# A nanobody against the chaperone NapD

The surface in question was a set of strands on NapD, a chaperone from unclassified Desulfobacteraceae. It offered small hydrophobic side chains, exposed tyrosines and several acidic residues.

Target sequence: MPIGGFVVNAQPEFVNEVAGELSDIDDVEVYGFDEKGNIVAVIDSESSTIMEAQVKKIEGLDSVLTVGVAYLHAEDEVEKIENGELVIDNPFQNRKKH

Starting nanobody: QVQLVESGGGLVQAGGSLRLSCAASGIISNFALMAWYRQDPGKQRALVARILASGRTHYDDSVKGRFTISRDNAKNTVHLQMNSLKPEDTAVYYCNAFDVFKMEEYWGQGTQVTVSS

Predicted starting complex, target first:
């Protein structure tokens, strides 16, 4: 099961509402947000496919500007690719906050 | 600097128990996630168990019912209670944590667990 830490940047005037929306998404836990619209969330999902779908859902919210990956551990996807079950790319690189 | 320090590893007979502990040294932070991974020689690290600050847990299927992860958020410590140990549990066990305020991941140096048949 993969787990990832994300920084979701939302329009600042909607950050509280977006944080609430994120908390309602399955497998998503919100750990904090600030007045600049930055939201720290963790996604702990059953599969990398589900995690990617949750990230895409978050990216599609009207008030969400960006979704950055700060931390990602995925299960070994080589085993699934060899079985022909799944092709997964990581659409984000790890990054650290300055 | 934050460092993770594992303890509690060692040699044990099959069917026995060990308790691993991992403590953060340095500036105390609130880790969103703490976890245990293990690595067999020549293989990649594999998740054994993880626990979120909320208390939500996940276990690899091979250890469910035998291992229990727990944490003390105030002390930034995590424990792994390993019961009914099998020879296939032999590995180096690594502590892992994610600091949500620094957006940084940390790893311990690892502790050897050896289960003899």
């Amino acid at each position: 099961m993969p787990i990832g830490g994300f920084v979701v940047n939302a329009q600042p005037e909607f950050v509280n509402e977006v944080a609430g929306e994120l908390s309602d998404i399955d497998d998503v836990e919100v750990y904090g947000f600030d007045e600049k619209g930055n939201i720290v969330a963790v996604i702990d999902s059953e599969s990398s496919t589900i995690m990617e779908a949750q990230v895409k859902k978050i990216e599609g919210l009207d008030s969400v500007l960006t979704v950055g990956v700060a931390y990602l551990h995925a299960e070994d996807e080589v085993e699934k690719i060899e079985n022909g079950e799944l092709v997964i790319d990581n659409p984000f690189q790890n990054r650290k906050k300055h | 600097q934050v460092q993770l320090v594992e303890s509690g590893g060692g040699l044990v007979q099959a069917g026995g128990s060990l308790r691993l502990s991992c403590a953060a040294s340095g500036i105390i932070s609130n880790f969103a996630l703490m976890a245990w991974y293990r690595q067999d020689p020549g293989k990649q690290r594999a998740l054994v168990a993880r626990i979120l600050a909320s208390g939500r847990t996940h276990y690899d299927d091979s250890v469910k019912g035998r291992f229990t992860i727990s944490r003390d958020n105030a002390k930034n410590t995590v424990h792994l209670q390993m019961n009914s140990l099998k020879p296939e549990d032999t590995a180096v066990y690594y502590c892992n944590a994610f600091d949500v305020f620094k957006m940084e991941e940390y790893w311990g140096q690892g502790t050897q667990v050896t289960v003899s048949s």

All structures and outcomes here came from computation, and none was confirmed by experiment. Numbering runs sequentially along each chain, without an antibody scheme. Every mutation was in the nanobody, and each mutant was compared with the baseline, the best design up to that point. The starting design had no reliable placement on the target.

## The nanobody's loops

We began with Leu33Trp in CDR1 and Val100Leu in CDR3, and predicted affinity was essentially unchanged. Both side chains grew, but the nanobody still found no definite position.

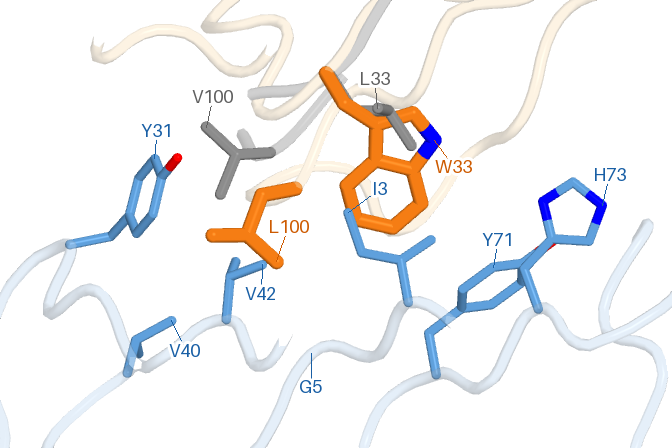
Leu33Trp and Val100Leu near target Ile3, Tyr31 and Tyr71, with the old binder laid onto the new pose, old side chains gray, new ones orange and target residues blue. Dashes in these pictures mark polar contacts in a single prediction; a bond that most other predictions lack is treated as absent in the text.

Arg50Tyr with Ser54Pro gave a poorer predicted binder. CDR2 lost a positive charge and gained a rigid proline, but with neither complex reliably placed, contacts could not explain the result.

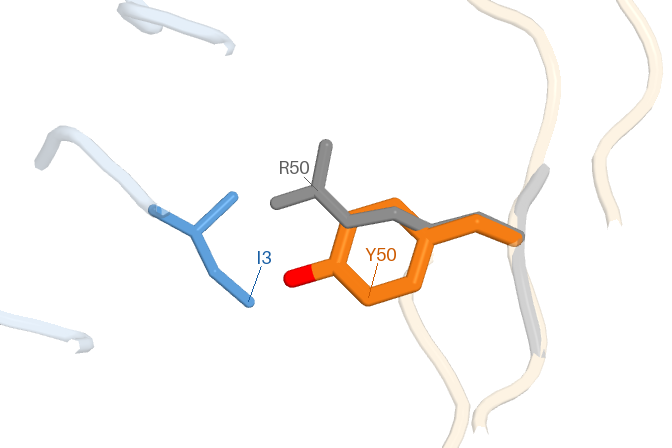
Arg50Tyr near target Ile3, with the old binder laid onto the new pose.

Leu33Gln and Arg56Lys together were predicted to weaken binding. One made a hydrophobic position polar and the other preserved a charge. The placement remained uncertain.

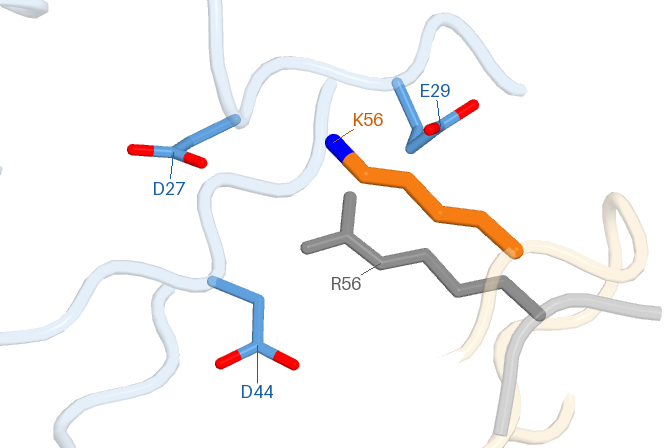
Arg56Lys near target Asp27, Glu29 and Asp44.

With Asn96Asp and Glu105Tyr, computed binding went down. The pair moved a negative charge within CDR3 and added a ring, again without a trustworthy interface to interpret.

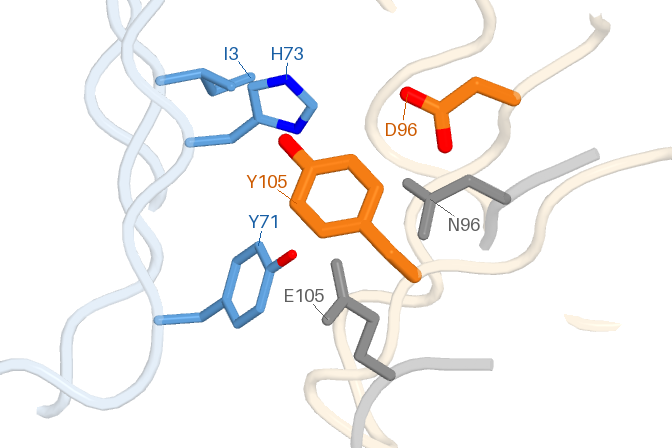
Asn96Asp and Glu105Tyr near target Ile3, Tyr71 and His73.

Next came Asn30Gln and Phe98Tyr, and predicted affinity was far higher. The nanobody now settled into a definite position, with Gln30 against target Tyr31 and Tyr98 against target Tyr71. The longer amide may have reached its ring more easily, and the added hydroxyl may have suited a partly exposed site, though the two effects could not be separated. This mutant became the baseline.

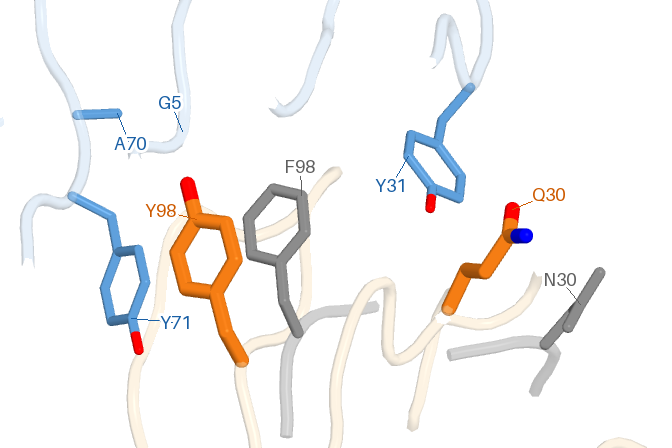
Asn30Gln and Phe98Tyr with target Gly5, Tyr31, Ala70 and Tyr71.

## CDR3 and its neighbours

Lys102Arg with Glu105Asp was predicted to weaken binding sharply, although both kept their charges. Neither residue at 102 held a stable contact. Glu105 had leaned on target Tyr71 and hydrogen-bonded to target His73, while the shorter aspartate kept only the packing, suggesting that reach mattered. Binder Phe101 also left target Phe92. New contacts, from binder Tyr37 to target His73 and binder Ala53 to target Tyr31, evidently did not compensate.

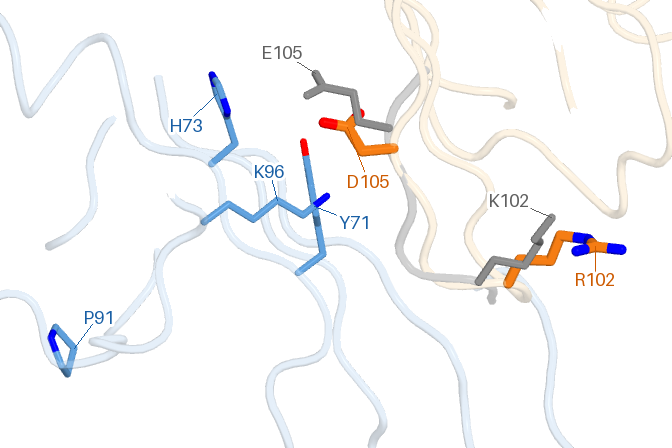
Lys102Arg and Glu105Asp with target Tyr71, His73, Pro91 and Lys96.

For Ser54Ala and Lys102Glu, computed binding went down steeply. Alanine lacked the hydroxyl that had bonded to target Glu29 and only grazed it, while binder Leu52 and Arg56 stopped packing against target Asp44. Position 102 still had no lasting partner, though reversing its charge near an acidic protein may have contributed.

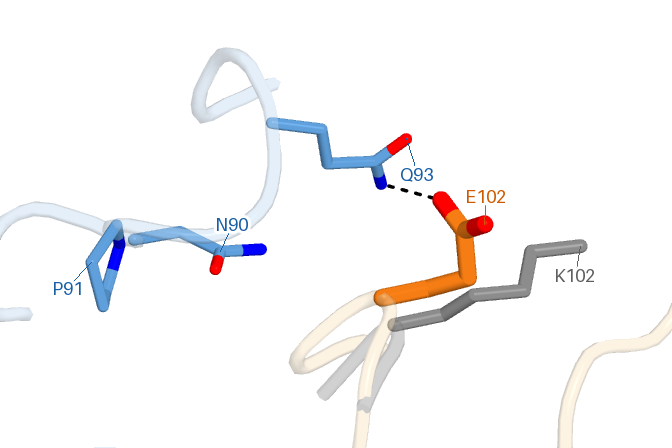
Lys102Glu near target Asn90, Pro91 and Gln93.

Leu33Val and Tyr98His made a much poorer predicted binder. Leu33 had rested on target Ile3 and Tyr71, and Tyr98 on the same tyrosine. With both side chains smaller, the placement became unreliable, perhaps because too little covered that ring.

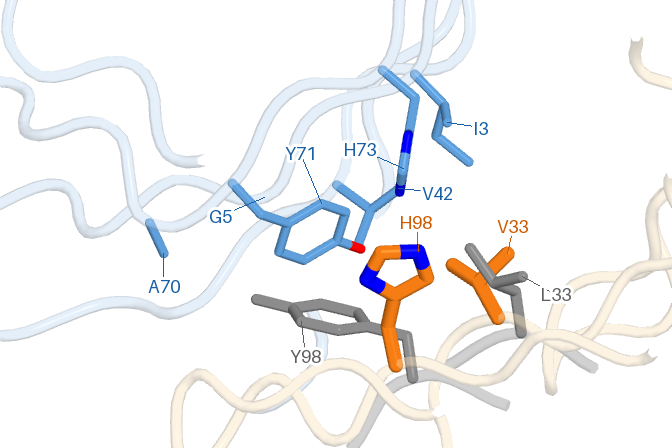
Leu33Val and Tyr98His near target Ile3, Val42, Tyr71 and His73.

The combination of Gln30Ile, Ala32Pro, Tyr98Phe and Lys102Ala left predicted affinity far lower. Binder Gln30 and Ala32 had both lain against target Tyr31, and Tyr98 against target Tyr71. Altering the supports for both rings may explain why no dependable arrangement remained.

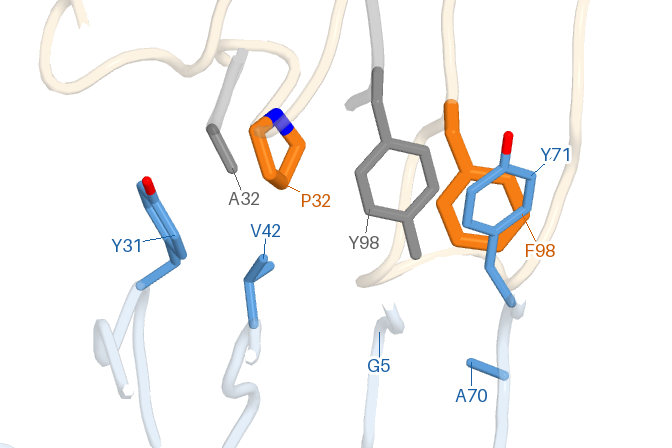
Ala32Pro and Tyr98Phe near target Tyr31, Ala70 and Tyr71.

## The sheet and its acidic edge

Leu33Ile with Arg56Lys was predicted to strengthen binding, and both were carried forward. Isoleucine kept the contacts with target Ile3 and Tyr71 and added Val42, so its branched shape may have fitted the sheet better. Lysine no longer packed on target Asp27, but preserved the salt bridges to Asp27 and Asp44, along with the packing and backbone hydrogen bond at Asp44. Binder Asn96 gained a hydrogen bond to target Tyr71, while binder Leu52 and Phe101 lost contact with target Asp44 and Phe92, respectively. Arg56Lys had earlier accompanied a decline, so its effect probably depended on context or was outweighed by position 33.

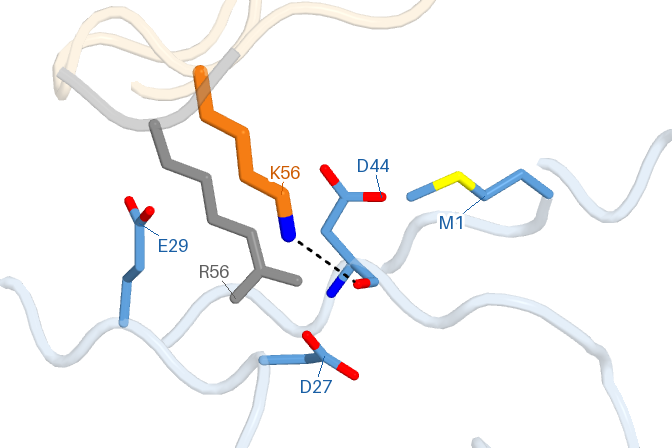
Arg56Lys with target Met1, Asp27, Glu29 and Asp44.

With Arg50Ile and Asn96Ile, computed binding went down a long way. Arg50 had formed a salt bridge with target Asp44, bonded to the backbone of target Met1 and lain against target Ile3. Asn96 had bonded to target Tyr71. Isoleucine could replace none of those polar interactions, a plausible reason that the placement became uncertain.

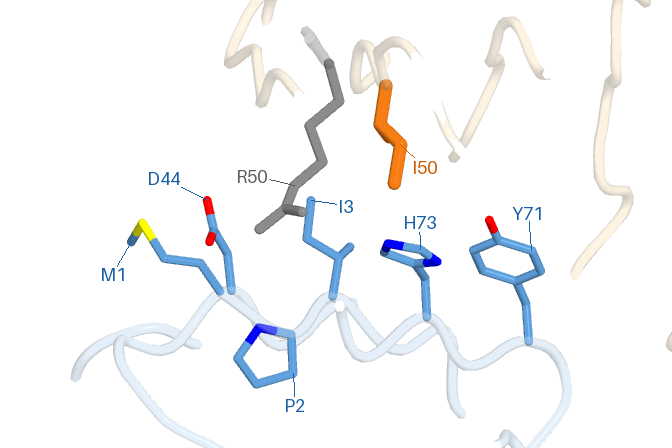
Arg50Ile near target Met1, Ile3 and Asp44.

Leu52Gln, Ser54Asp, His58Ala and Tyr98Leu together gave a far poorer predicted binder. The original residues had engaged target Ile3, Glu29, Met1 and the Gly5–Ala70–Tyr71 patch, respectively. The mutant had no credible docking position. Aspartate may have repelled target Glu29, but lost packing could equally have been responsible.

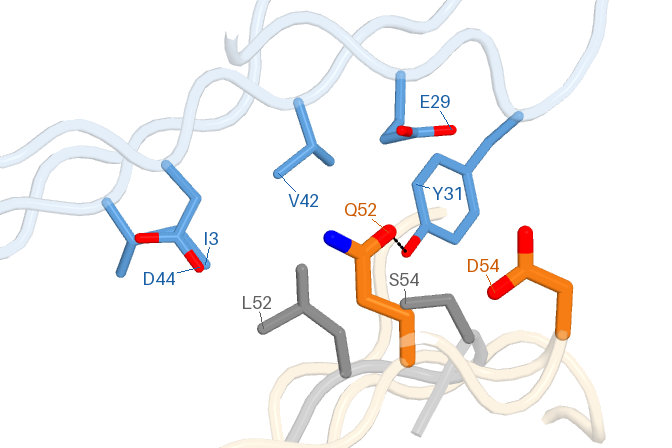
Leu52Gln and Ser54Asp near target Ile3, Glu29 and Asp44.

Predicted affinity was also much lower for Gln30Ile, Ile33Leu, Tyr98Phe and Lys102Ala. The baseline's packing on target Tyr31, Val42 and Tyr71 gave way to an uncertain complex. Leu33 had supported a definite placement before, so suspicion fell on the other three mutations, all shared with an earlier mutant that lost its placement.

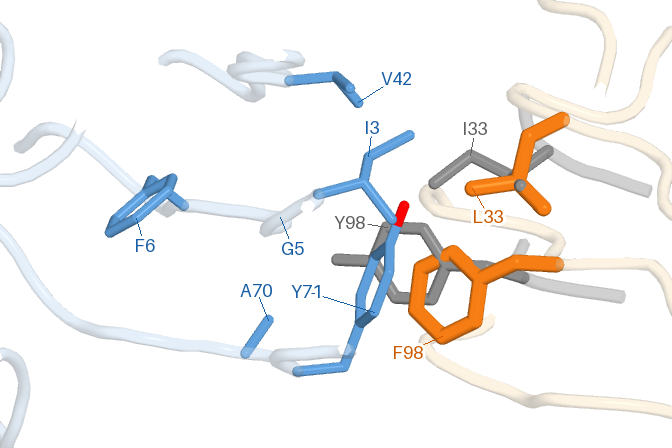
Ile33Leu and Tyr98Phe near target Ile3, Val42 and Tyr71.

## The rim and the hydrophobic centre

Phe31Leu, Ala53Asp, Thr57Ile and Met103Leu produced a better predicted binder, which became the baseline. Binder positions 31 and 57 had no persistent target contact before or after, and position 53 still only brushed target Tyr31. Leu103 sat on target Val7 and Ala70, just as methionine had. The contacts therefore did not explain the gain.

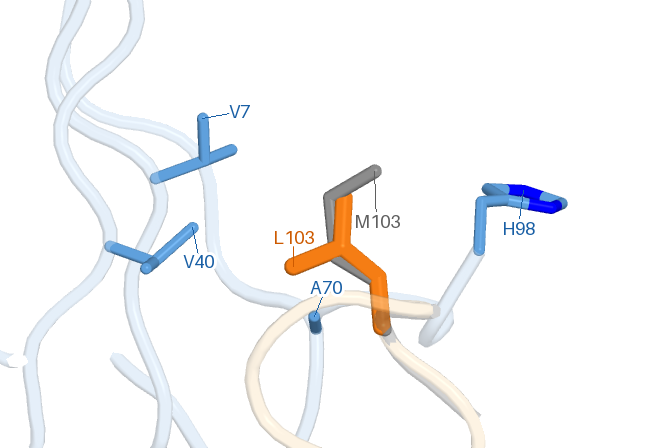
Met103Leu with target Val7, Val40 and Ala70.

Ile33Val, Ser54Leu, Val100Ala and Leu103Ile were predicted to weaken binding greatly. Val33 no longer reached target Tyr71, Ala100 lost target Val40, and Ile103 lost target Val7. Leu54 traded the hydrogen bond to target Glu29 for packing on Glu29 and Tyr31, and binder Tyr98 shifted from target Ala70 to Val42. The pattern suggested that shorter side chains left the hydrophobic surface poorly covered.

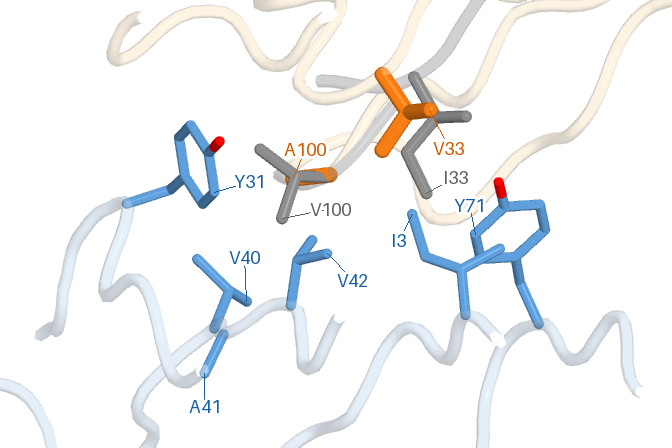
Ile33Val and Val100Ala with target Ile3, Tyr31, Val40, Val42 and Tyr71.

For Tyr98Ile and Phe101Trp, computed binding went down markedly. Ile98 kept target Tyr71 but lost Gly5 and Ala70, while Trp101 kept target Tyr31 and Gly32 but lost Val40. Binder Asn96, Val100 and Leu103 lost their contacts with target Tyr71, Val40 and Val7, respectively. Binder Asp53 gained a hydrogen bond to target Tyr31 but came close to the like charge of target Glu29. CDR3 seemed to fit less snugly with these shapes.

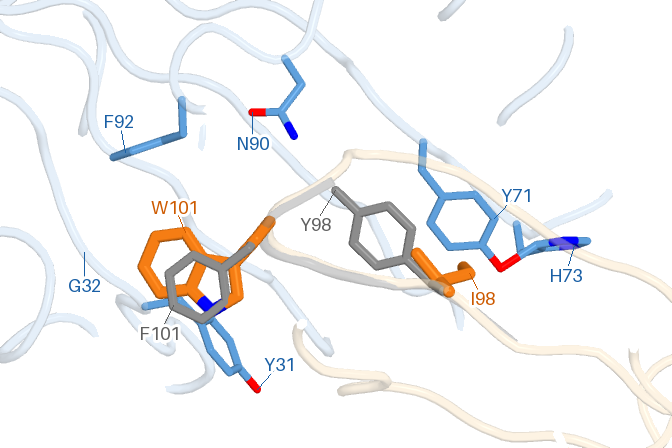
Tyr98Ile and Phe101Trp with target Tyr31, Gly32 and Tyr71, the old binder laid onto the new pose.

## The interface as a whole

The best design carried Asn30Gln, Phe31Leu, Leu33Ile, Ala53Asp, Arg56Lys, Thr57Ile, Phe98Tyr and Met103Leu. It had a confidently modelled interface and far higher predicted affinity than the start.

Final nanobody: QVQLVESGGGLVQAGGSLRLSCAASGIISQLAIMAWYRQDPGKQRALVARILDSGKIHYDDSVKGRFTISRDNAKNTVHLQMNSLKPEDTAVYYCNAYDVFKLEEYWGQGTQVTVSS

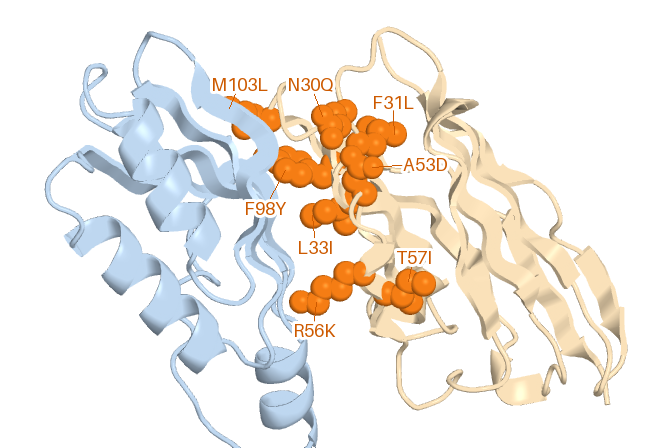
The final complex, with the target pale blue, the binder pale orange and side chains that differ from the start as orange spheres.

The predictions favored close hydrophobic coverage of the sheet. Binder Ile33 spanned target Ile3, Val42 and Tyr71, while Tyr98 laid its ring over target Gly5, Ala70 and Tyr71. Binder Gln30, Ala32, Val100 and Phe101 surrounded target Tyr31, with the last two also covering target Val40, and Leu103 reached target Val7.

Around that centre, they favored polar partners: positive side chains at binder 50 and 56 for target Asp44 and Asp27, a small hydroxyl at 54 for target Glu29, an amide at 96 for target Tyr71, and glutamate's reach at 105 for target His73.

Because mutations came in groups, individual preferences remained inferences. Within that limit, the predictions argued against shrinking the side chains at 33 and 100, replacing Tyr98, or removing the polar groups at 50, 54 and 96.